Side-chain changes in a minibinder against a DUF5615 domain-containing protein

The target was a DUF5615 domain-containing protein from Alphaproteobacteria.

Target sequence: MKKRKLLLDNCVAKDVVARLRADGHDVVTVAERGDDPGDPAILAAAASEGRAIITIDHDFGTLVFRDGSKHLGVLRLRQSSAAALAERASQLVNLHGDDLEASAFVTDDGDRVRVTKR

Starting binder sequence: QRSLRELAEEAIEKVFQIDDAKAIKTIEKMGGAGLDEKVKNQLISYARSGDSYNLLRLLYSYL

Computed backbone of the complex, before any changes:
Amino acid sequence: MKKRKLLLDNCVAKDVVARLRADGHDVVTVAERGDDPGDPAILAAAASEGRAIITIDHDFGTLVFRDGSKHLGVLRLRQSSAAALAERASQLVNLHGDDLEASAFVTDDGDRVRVTKR
Amino acid sequence: QRSLRELAEEAIEKVFQIDDAKAIKTIEKMGGAGLDEKVKNQLISYARSGDSYNLLRLLYSYL
Repeated sequence: MKKRKLLLDNCVAKDVVARLRADGHDVVTVAERGDDPGDPAILAAAASEGRAIITIDHDFGTLVFRDGSKHLGVLRLRQSSAAALAERASQLVNLHGDDLEASAFVTDDGDRVRVTKR
Repeated sequence: QRSLRELAEEAIEKVFQIDDAKAIKTIEKMGGAGLDEKVKNQLISYARSGDSYNLLRLLYSYL
């Protein structure tokens, strides 16, 4: 299993963080870095550190689709129970990790996944 | 009457919900809000062909 470098926003349940760390991924959270610095700062930190962003409620679309950052993948999950979200995040990071490293925007609706590539 | 910006926001939401039928329906309403017919047809073409990258880039240009 390939280890990924990930940055999780504040809205992602701690069960997701724990699951992805148990999978062996290099996971950091916005919460463990202090107050929420806002989406532009989160994107910049992820890009400078080579991390894909995992989010539920943040809309990075303006930054990704207008600004065209190529050093950043985004996995946008659909809100669900902490247990279901942890399982889903683990599955999608494993399945789409290469897409995320290639700066794809991966959208999950809970059933279907859309991979948006340049 | 909803503005072109408001309809673009709604269409973007439907794309992220992976609801292309409703996204196209919202894009059709953008024509009635003053969107150029050629641009509307291009948006619908992107949606139907699965070109979500160009669809989103063009929609975000109205925000």

All structures and binding effects were computed rather than measured, and would need confirming by experiment.

Design 1. Arg57→Gln/Leu63→Met was applied to the starting binder, the first template. Arg57 had rested against target Phe65 and hydrogen-bonded to its backbone, while Leu63 grazed target Arg66. Modeling suggested that the binder retained its affinity, and the template was kept. Gln57 only brushed Phe65 and Met63 stayed peripheral, so the hydrogen bond appeared dispensable.

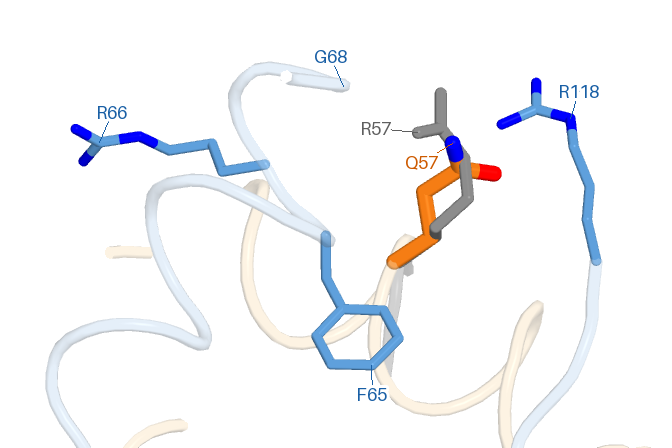
Arg57→Gln (old side chain gray, new orange) beside target Phe65 and Arg66 (blue). Here and below, any dashes link polar atoms that lie close in one sampled model; only those that persist from model to model count as bonds in the text.

Design 2. Tyr53→Trp/Arg57→Lys replaced the same arginine and a tyrosine lying against target Phe65, Thr116, Lys117 and Arg118. Predicted binding went up, and this design became the template. Trp53 kept those partners and added target Val64, while Lys57 lost the backbone bond. The larger ring plausibly buried more surface, although neither change was tested alone.

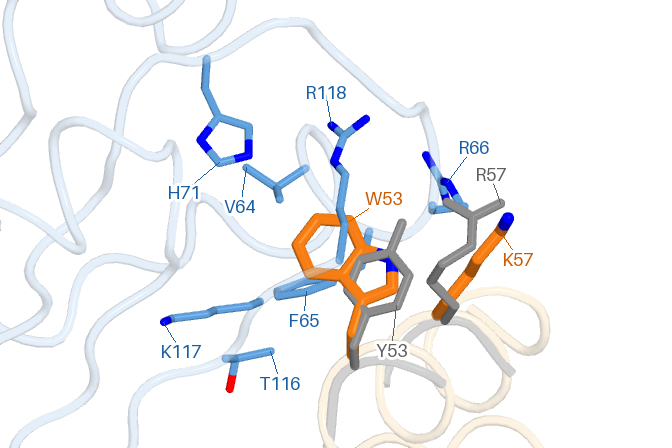
Tyr53→Trp/Arg57→Lys with target Val64, Phe65, Thr116 and Arg118.

Design 3. Ile18→Leu/Glu28→Arg/Ser52→Thr altered a loop and two helices. Ile18 had contacted target Asp109, Arg112, Val113 and Arg114, Ser52 had hydrogen-bonded to target Thr116, and Glu28 had no lasting partner. This binder was predicted to bind more strongly and became the template. Leu18 also reached target Thr107, and Thr52 bonded to Arg114, which lost its bond to binder Val15. Either new contact may have helped.

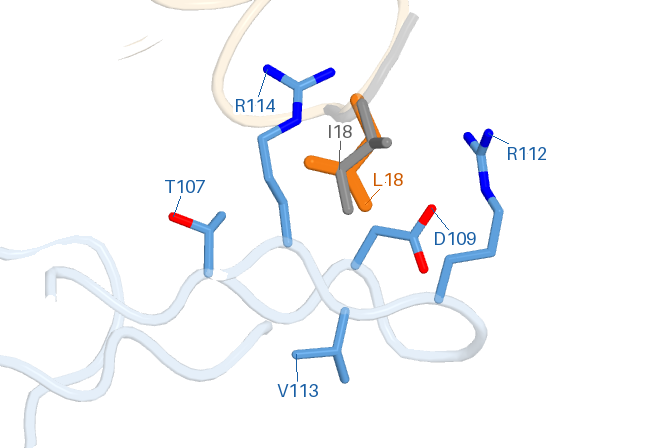
Ile18→Leu with target Thr107, Asp109, Arg112 and Arg114.

Design 4. Thr52→Ser/Leu56→Phe changed the threonine beside target Arg114 and Thr116, and a leucine against target Phe65. In silico, this looked like a downgrade. Ser52 bonded to Thr116 instead of Arg114, and Phe56 found no new partner. The missing methyl group or the bulkier ring may have worsened the fit.

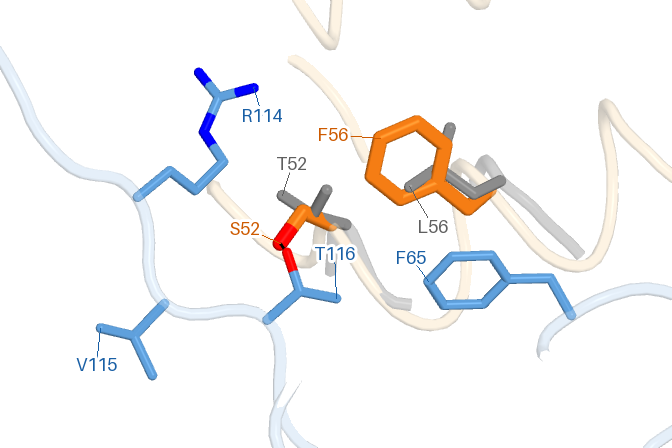
Thr52→Ser/Leu56→Phe with target Phe65, Arg114 and Thr116.

Design 5. Val15→Ala/Lys57→Ala/Tyr60→Phe altered two marginal contacts and a tyrosine that hydrogen-bonded to target Asp59 and covered target Gly61, Thr62, Phe65 and Arg66. The computed verdict was greatly reduced binding. The complex could not be modeled reliably, so contacts offered no explanation.

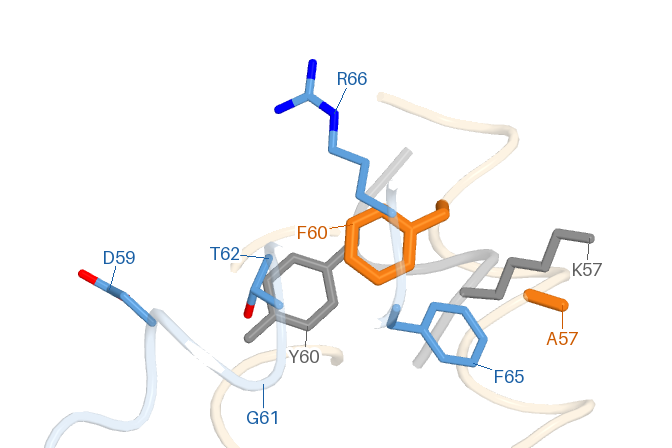
Lys57→Ala/Tyr60→Phe with target Asp59, Thr62, Phe65 and Arg66.

Design 6. Leu18→Gln/Leu63→Phe replaced the loop leucine near target Thr107 and Asp109, and the terminal leucine near target Arg66. The variant was expected to bind less avidly than the template. Gln18 bonded to the backbone of target Val113 but left Thr107 and Asp109, while Phe63 stayed peripheral. The new bond probably did not repay the lost packing.

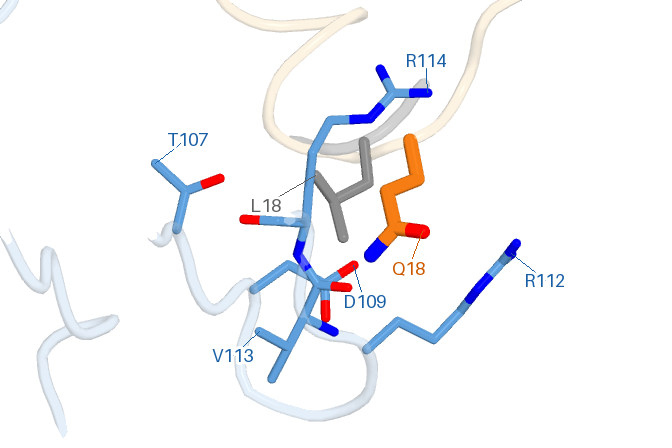
Leu18→Gln with target Thr107, Asp109 and Val113.

Design 7. Phe16→Ser/Leu18→Ile changed that loop leucine and removed a ring seated against target Arg76, Phe105 and Thr107. Modeling suggested that the binder lost much of its affinity. Ser16 made only glancing contacts, and Ile18 fell short of Thr107. Serine was probably too small to fill the ring's place, though the two effects were not separated.

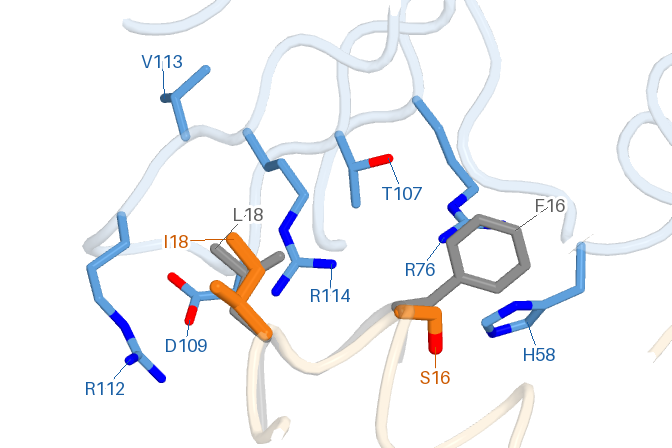
Phe16→Ser/Leu18→Ile with target Arg76, Thr107 and Arg112.

Design 8. Leu18→Ile/Trp53→Tyr restored two starting residues where the template reached target Thr107 and Val64, respectively. Predicted binding went down. Both contacts disappeared, consistent with a benefit from the longer reach of leucine, tryptophan or both.

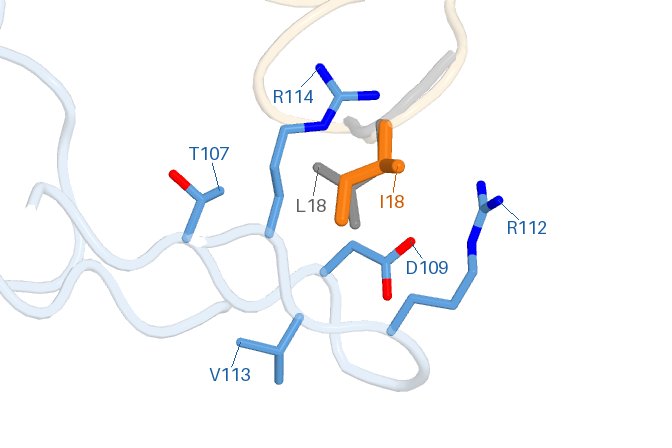
Leu18→Ile with target Thr107, Asp109 and Arg114.

Design 9. Leu35→Ala/Thr52→Ser/Trp53→Tyr changed a leucine without a stable target partner, the threonine bonded to target Arg114 and the tryptophan touching target Val64. This binder was predicted to bind more weakly than the template. Ser52 left Arg114, Tyr53 left Val64, and Ala35 gained nothing. The smaller side chains presumably covered the site less fully.

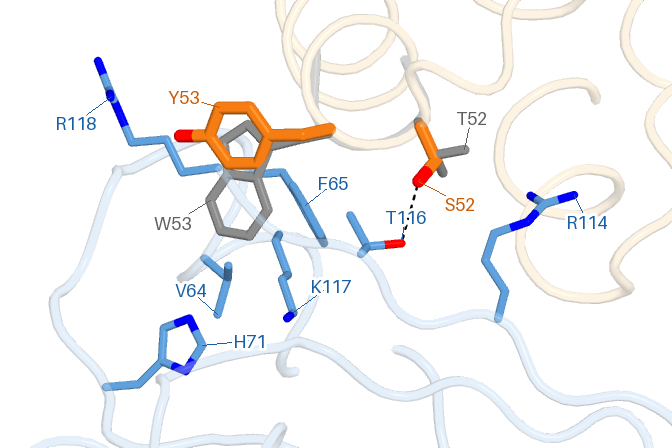
Thr52→Ser/Trp53→Tyr with target Val64, Phe65, Arg114 and Thr116.

Design 10. Phe16→Trp/Gln17→Glu replaced the ring against target Arg76, Phe105 and Thr107, and a glutamine skimming target Asp109 and Arg112. In silico, this looked like an upgrade, and it became the template. Trp16 met target Phe65 and Phe105, with a backbone hydrogen bond to Arg76. On the binder, Trp53 traded target Val64 for Phe105, and Val15 replaced Thr52 in bonding to target Arg114. A larger aromatic cluster may have helped, as may the charge of Glu17 near Arg76.

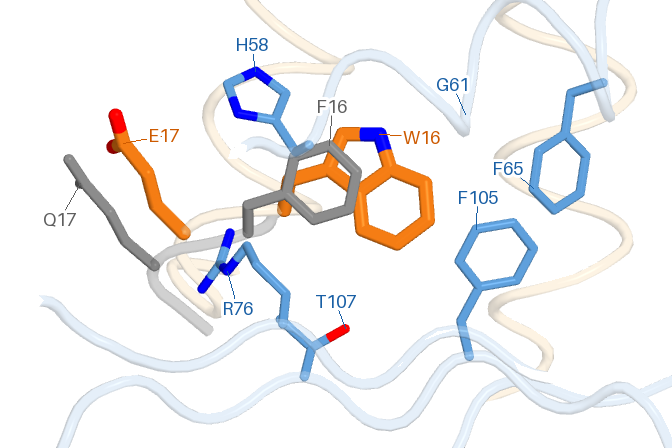
Phe16→Trp/Gln17→Glu with target Phe65, Arg76 and Phe105.

Design 11. Trp53→Tyr/Tyr60→His changed two rings that shared target Phe65 and extended to target Thr116 and Arg66, respectively. The computed verdict was sharply reduced binding. On the target, Tyr53 kept only Phe65 and Arg118, and His60 only Thr62 and Phe65. The smaller rings apparently could not span this surface.

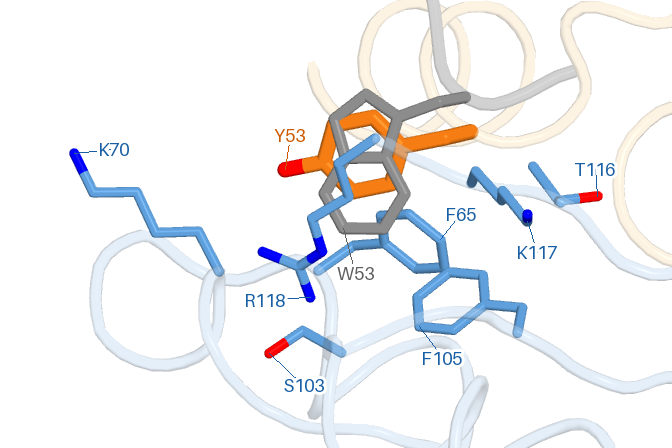
Trp53→Tyr with target Phe65, Phe105, Thr116 and Arg118.

Design 12. Leu18→Ala/Leu56→Tyr replaced one leucine against target Thr107, Asp109, Arg112 and Arg114, and another against target Phe65. The variant was expected to bind less avidly than the template. Ala18 retained only the arginines. Tyr56 added target Phe105 and Thr116, but binder Trp16 lost both phenylalanines, suggesting that the new ring competed with it for space.

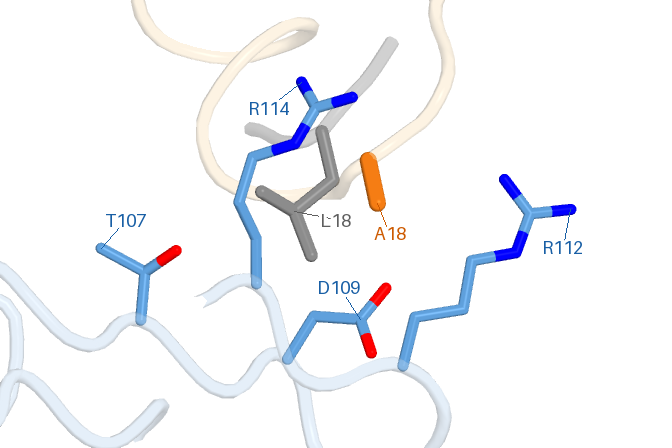
Leu18→Ala with target Thr107, Asp109, Arg112 and Arg114.

Design 13. Leu56→Val/Lys57→Arg altered neighbors that touched target Phe65 firmly and faintly, respectively. Modeling suggested a large loss of affinity. Val56 still met Phe65, Arg57 had no lasting partner, and binder Trp53 left target Phe105. These shifts did not fully explain the drop, to which valine's poor helix propensity may have contributed.

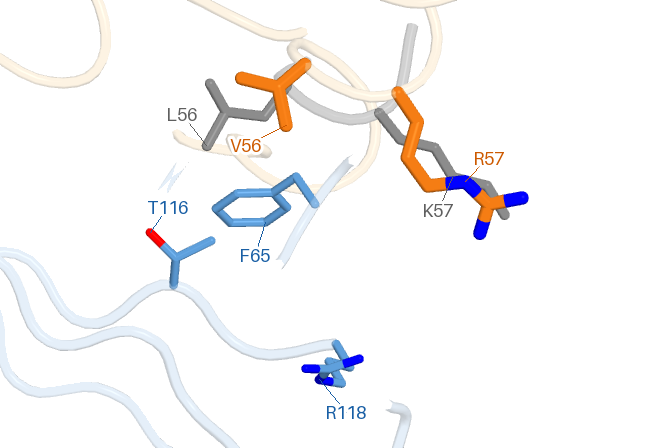
Leu56→Val/Lys57→Arg with target Phe65, Thr116 and Arg118.

Design 14. Trp16→Glu/Lys57→His replaced the tryptophan bridging target Phe65 and Phe105, and the lysine grazing Phe65. Predicted binding went down steeply. Glu16 lay against target Arg76 but left both rings, while His57 bonded to the Phe65 backbone. Polar contacts seemed a poor substitute for aromatic packing.

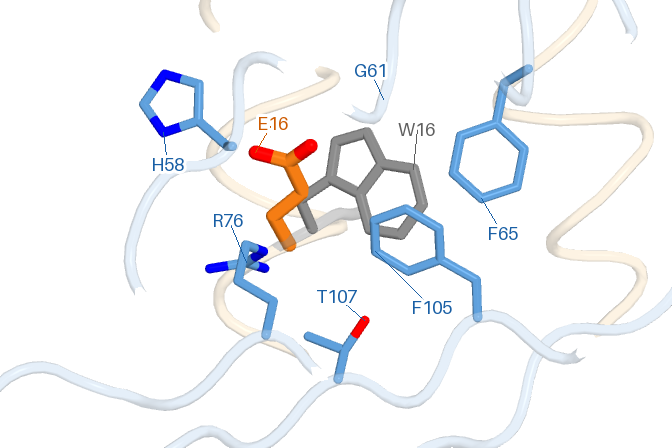
Trp16→Glu with target Phe65, Arg76 and Phe105.

Design 15. Glu17→Lys/Leu18→Phe/Tyr60→Phe changed residues lying near target Arg76, Thr107 and Thr62, respectively. This binder was predicted to bind far more weakly than the template. Lys17 made a backbone bond to target Arg112, Phe18 lost target Thr107 and Asp109, and Phe60 kept the tyrosine's partners. Poor loop fit or positive charge near the target's arginines may have been responsible, although a role for the missing hydroxyl was not excluded.

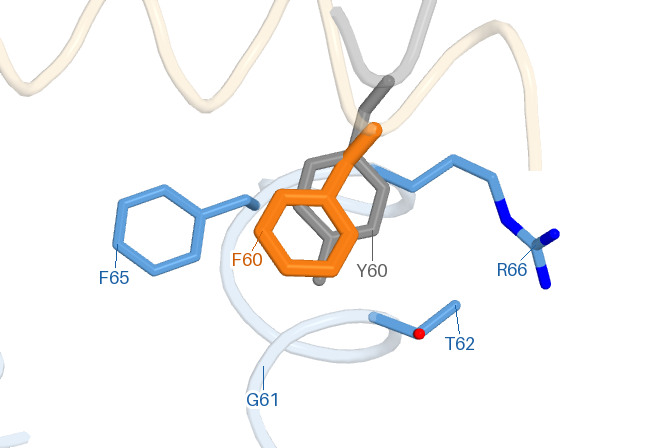
Tyr60→Phe with target Gly61, Thr62, Phe65 and Arg66.

Design 16. Trp16→His/Leu56→Tyr replaced two residues resting on target Phe65. In silico, this looked like a major downgrade. His16 touched target Arg76 and Phe105 but not Phe65, and Tyr56 spread to Phe105 as binder Trp53 left it. The smaller, more polar histidine and the bulkier tyrosine may both have disturbed the aromatic cluster.

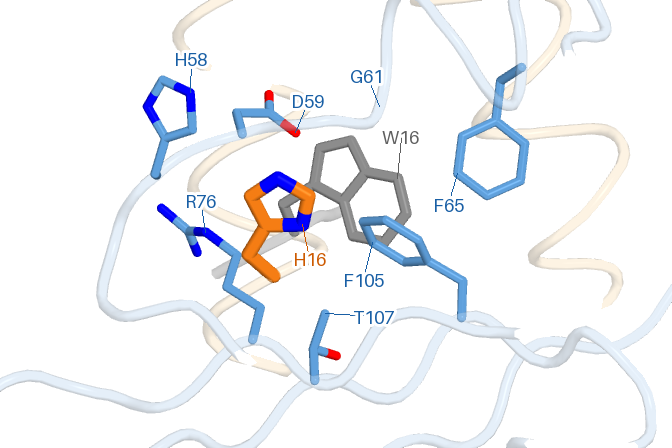
Trp16→His with target Phe65, Arg76 and Phe105.

Design 17. Glu17→Lys/Leu18→Asn/Tyr60→Leu changed the glutamate near target Arg76, the leucine on target Thr107 and the tyrosine over target Thr62 and Phe65. The computed verdict was much weaker binding. No dependable placement of the binder emerged, leaving charge reversal and lost nonpolar surface as conjectures.

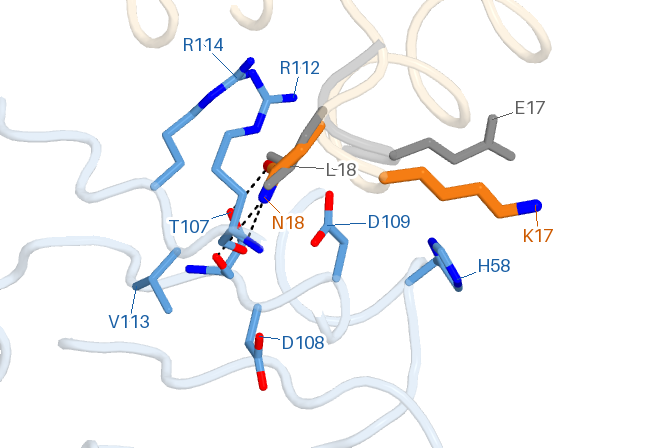
Glu17→Lys/Leu18→Asn with target Thr107, Asp109 and Arg112.

Design 18. Leu18→Lys/Leu63→Val replaced the leucine against target Thr107, Asp109, Arg112 and Arg114, and the one brushing target Arg66. The variant was expected to bind far less avidly than the template. Lys18 bonded to the backbone of target Val113 but lost Thr107 and Asp109, while Val63 made a backbone bond to Arg66. A positive charge beside Arg112 and Arg114 was probably unfavorable.

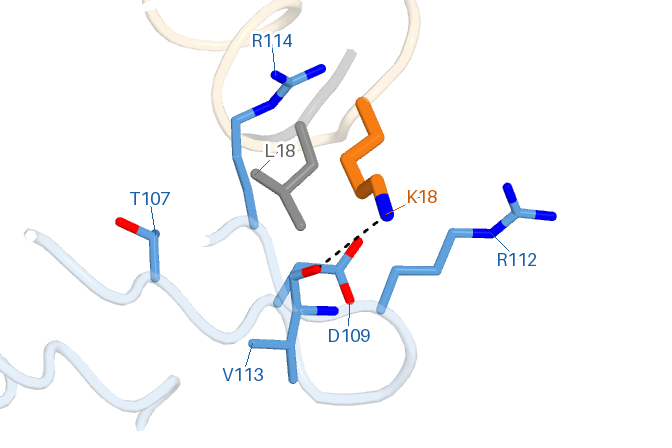
Leu18→Lys with target Arg112, Val113 and Arg114.

Design 10 was the best overall, with a confidently modeled interface and far better predicted binding than the starting binder. It carried Phe16→Trp/Gln17→Glu/Ile18→Leu/Glu28→Arg/Ser52→Thr/Tyr53→Trp/Arg57→Lys.

Final binder sequence: QRSLRELAEEAIEKVWELDDAKAIKTIRKMGGAGLDEKVKNQLISYARSGDTWNLLKLLYSYL

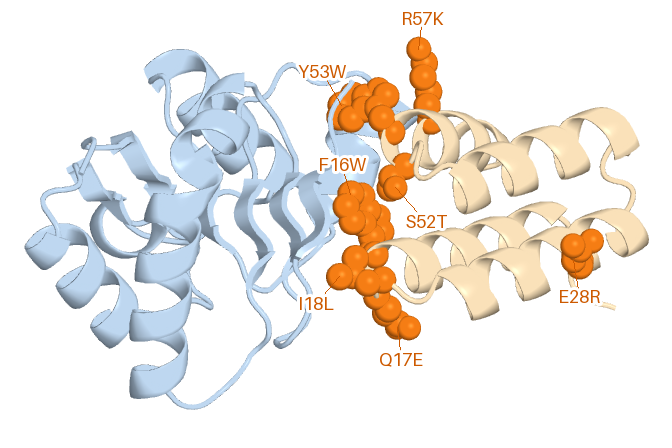
The final complex, with the target pale blue, the binder pale orange and side chains that differ from the start as orange spheres.

The predictions favored a binder that surrounded target Phe65 and Phe105 with large nonpolar surfaces: tryptophans at positions 16 and 53, leucine at 56, and tyrosine at 60 along the target helix. Beside this cluster, they favored binder Leu18 reaching target Thr107, and binder Thr52 against target Arg114 and Thr116. Arg114 was also held by the backbone of binder Val15 and a salt bridge from binder Asp20, which was never varied.

Because changes always came in groups, these preferences remained inferences. The models disfavored designs with smaller side chains at binder positions 16 or 53, valine or an aromatic ring at 56, a replacement for Tyr60, or a small, polar or aromatic residue at 18. They also disfavored designs with lysine at 17 or 18, near the target's arginines, and new hydrogen bonds generally did not make up for lost packing.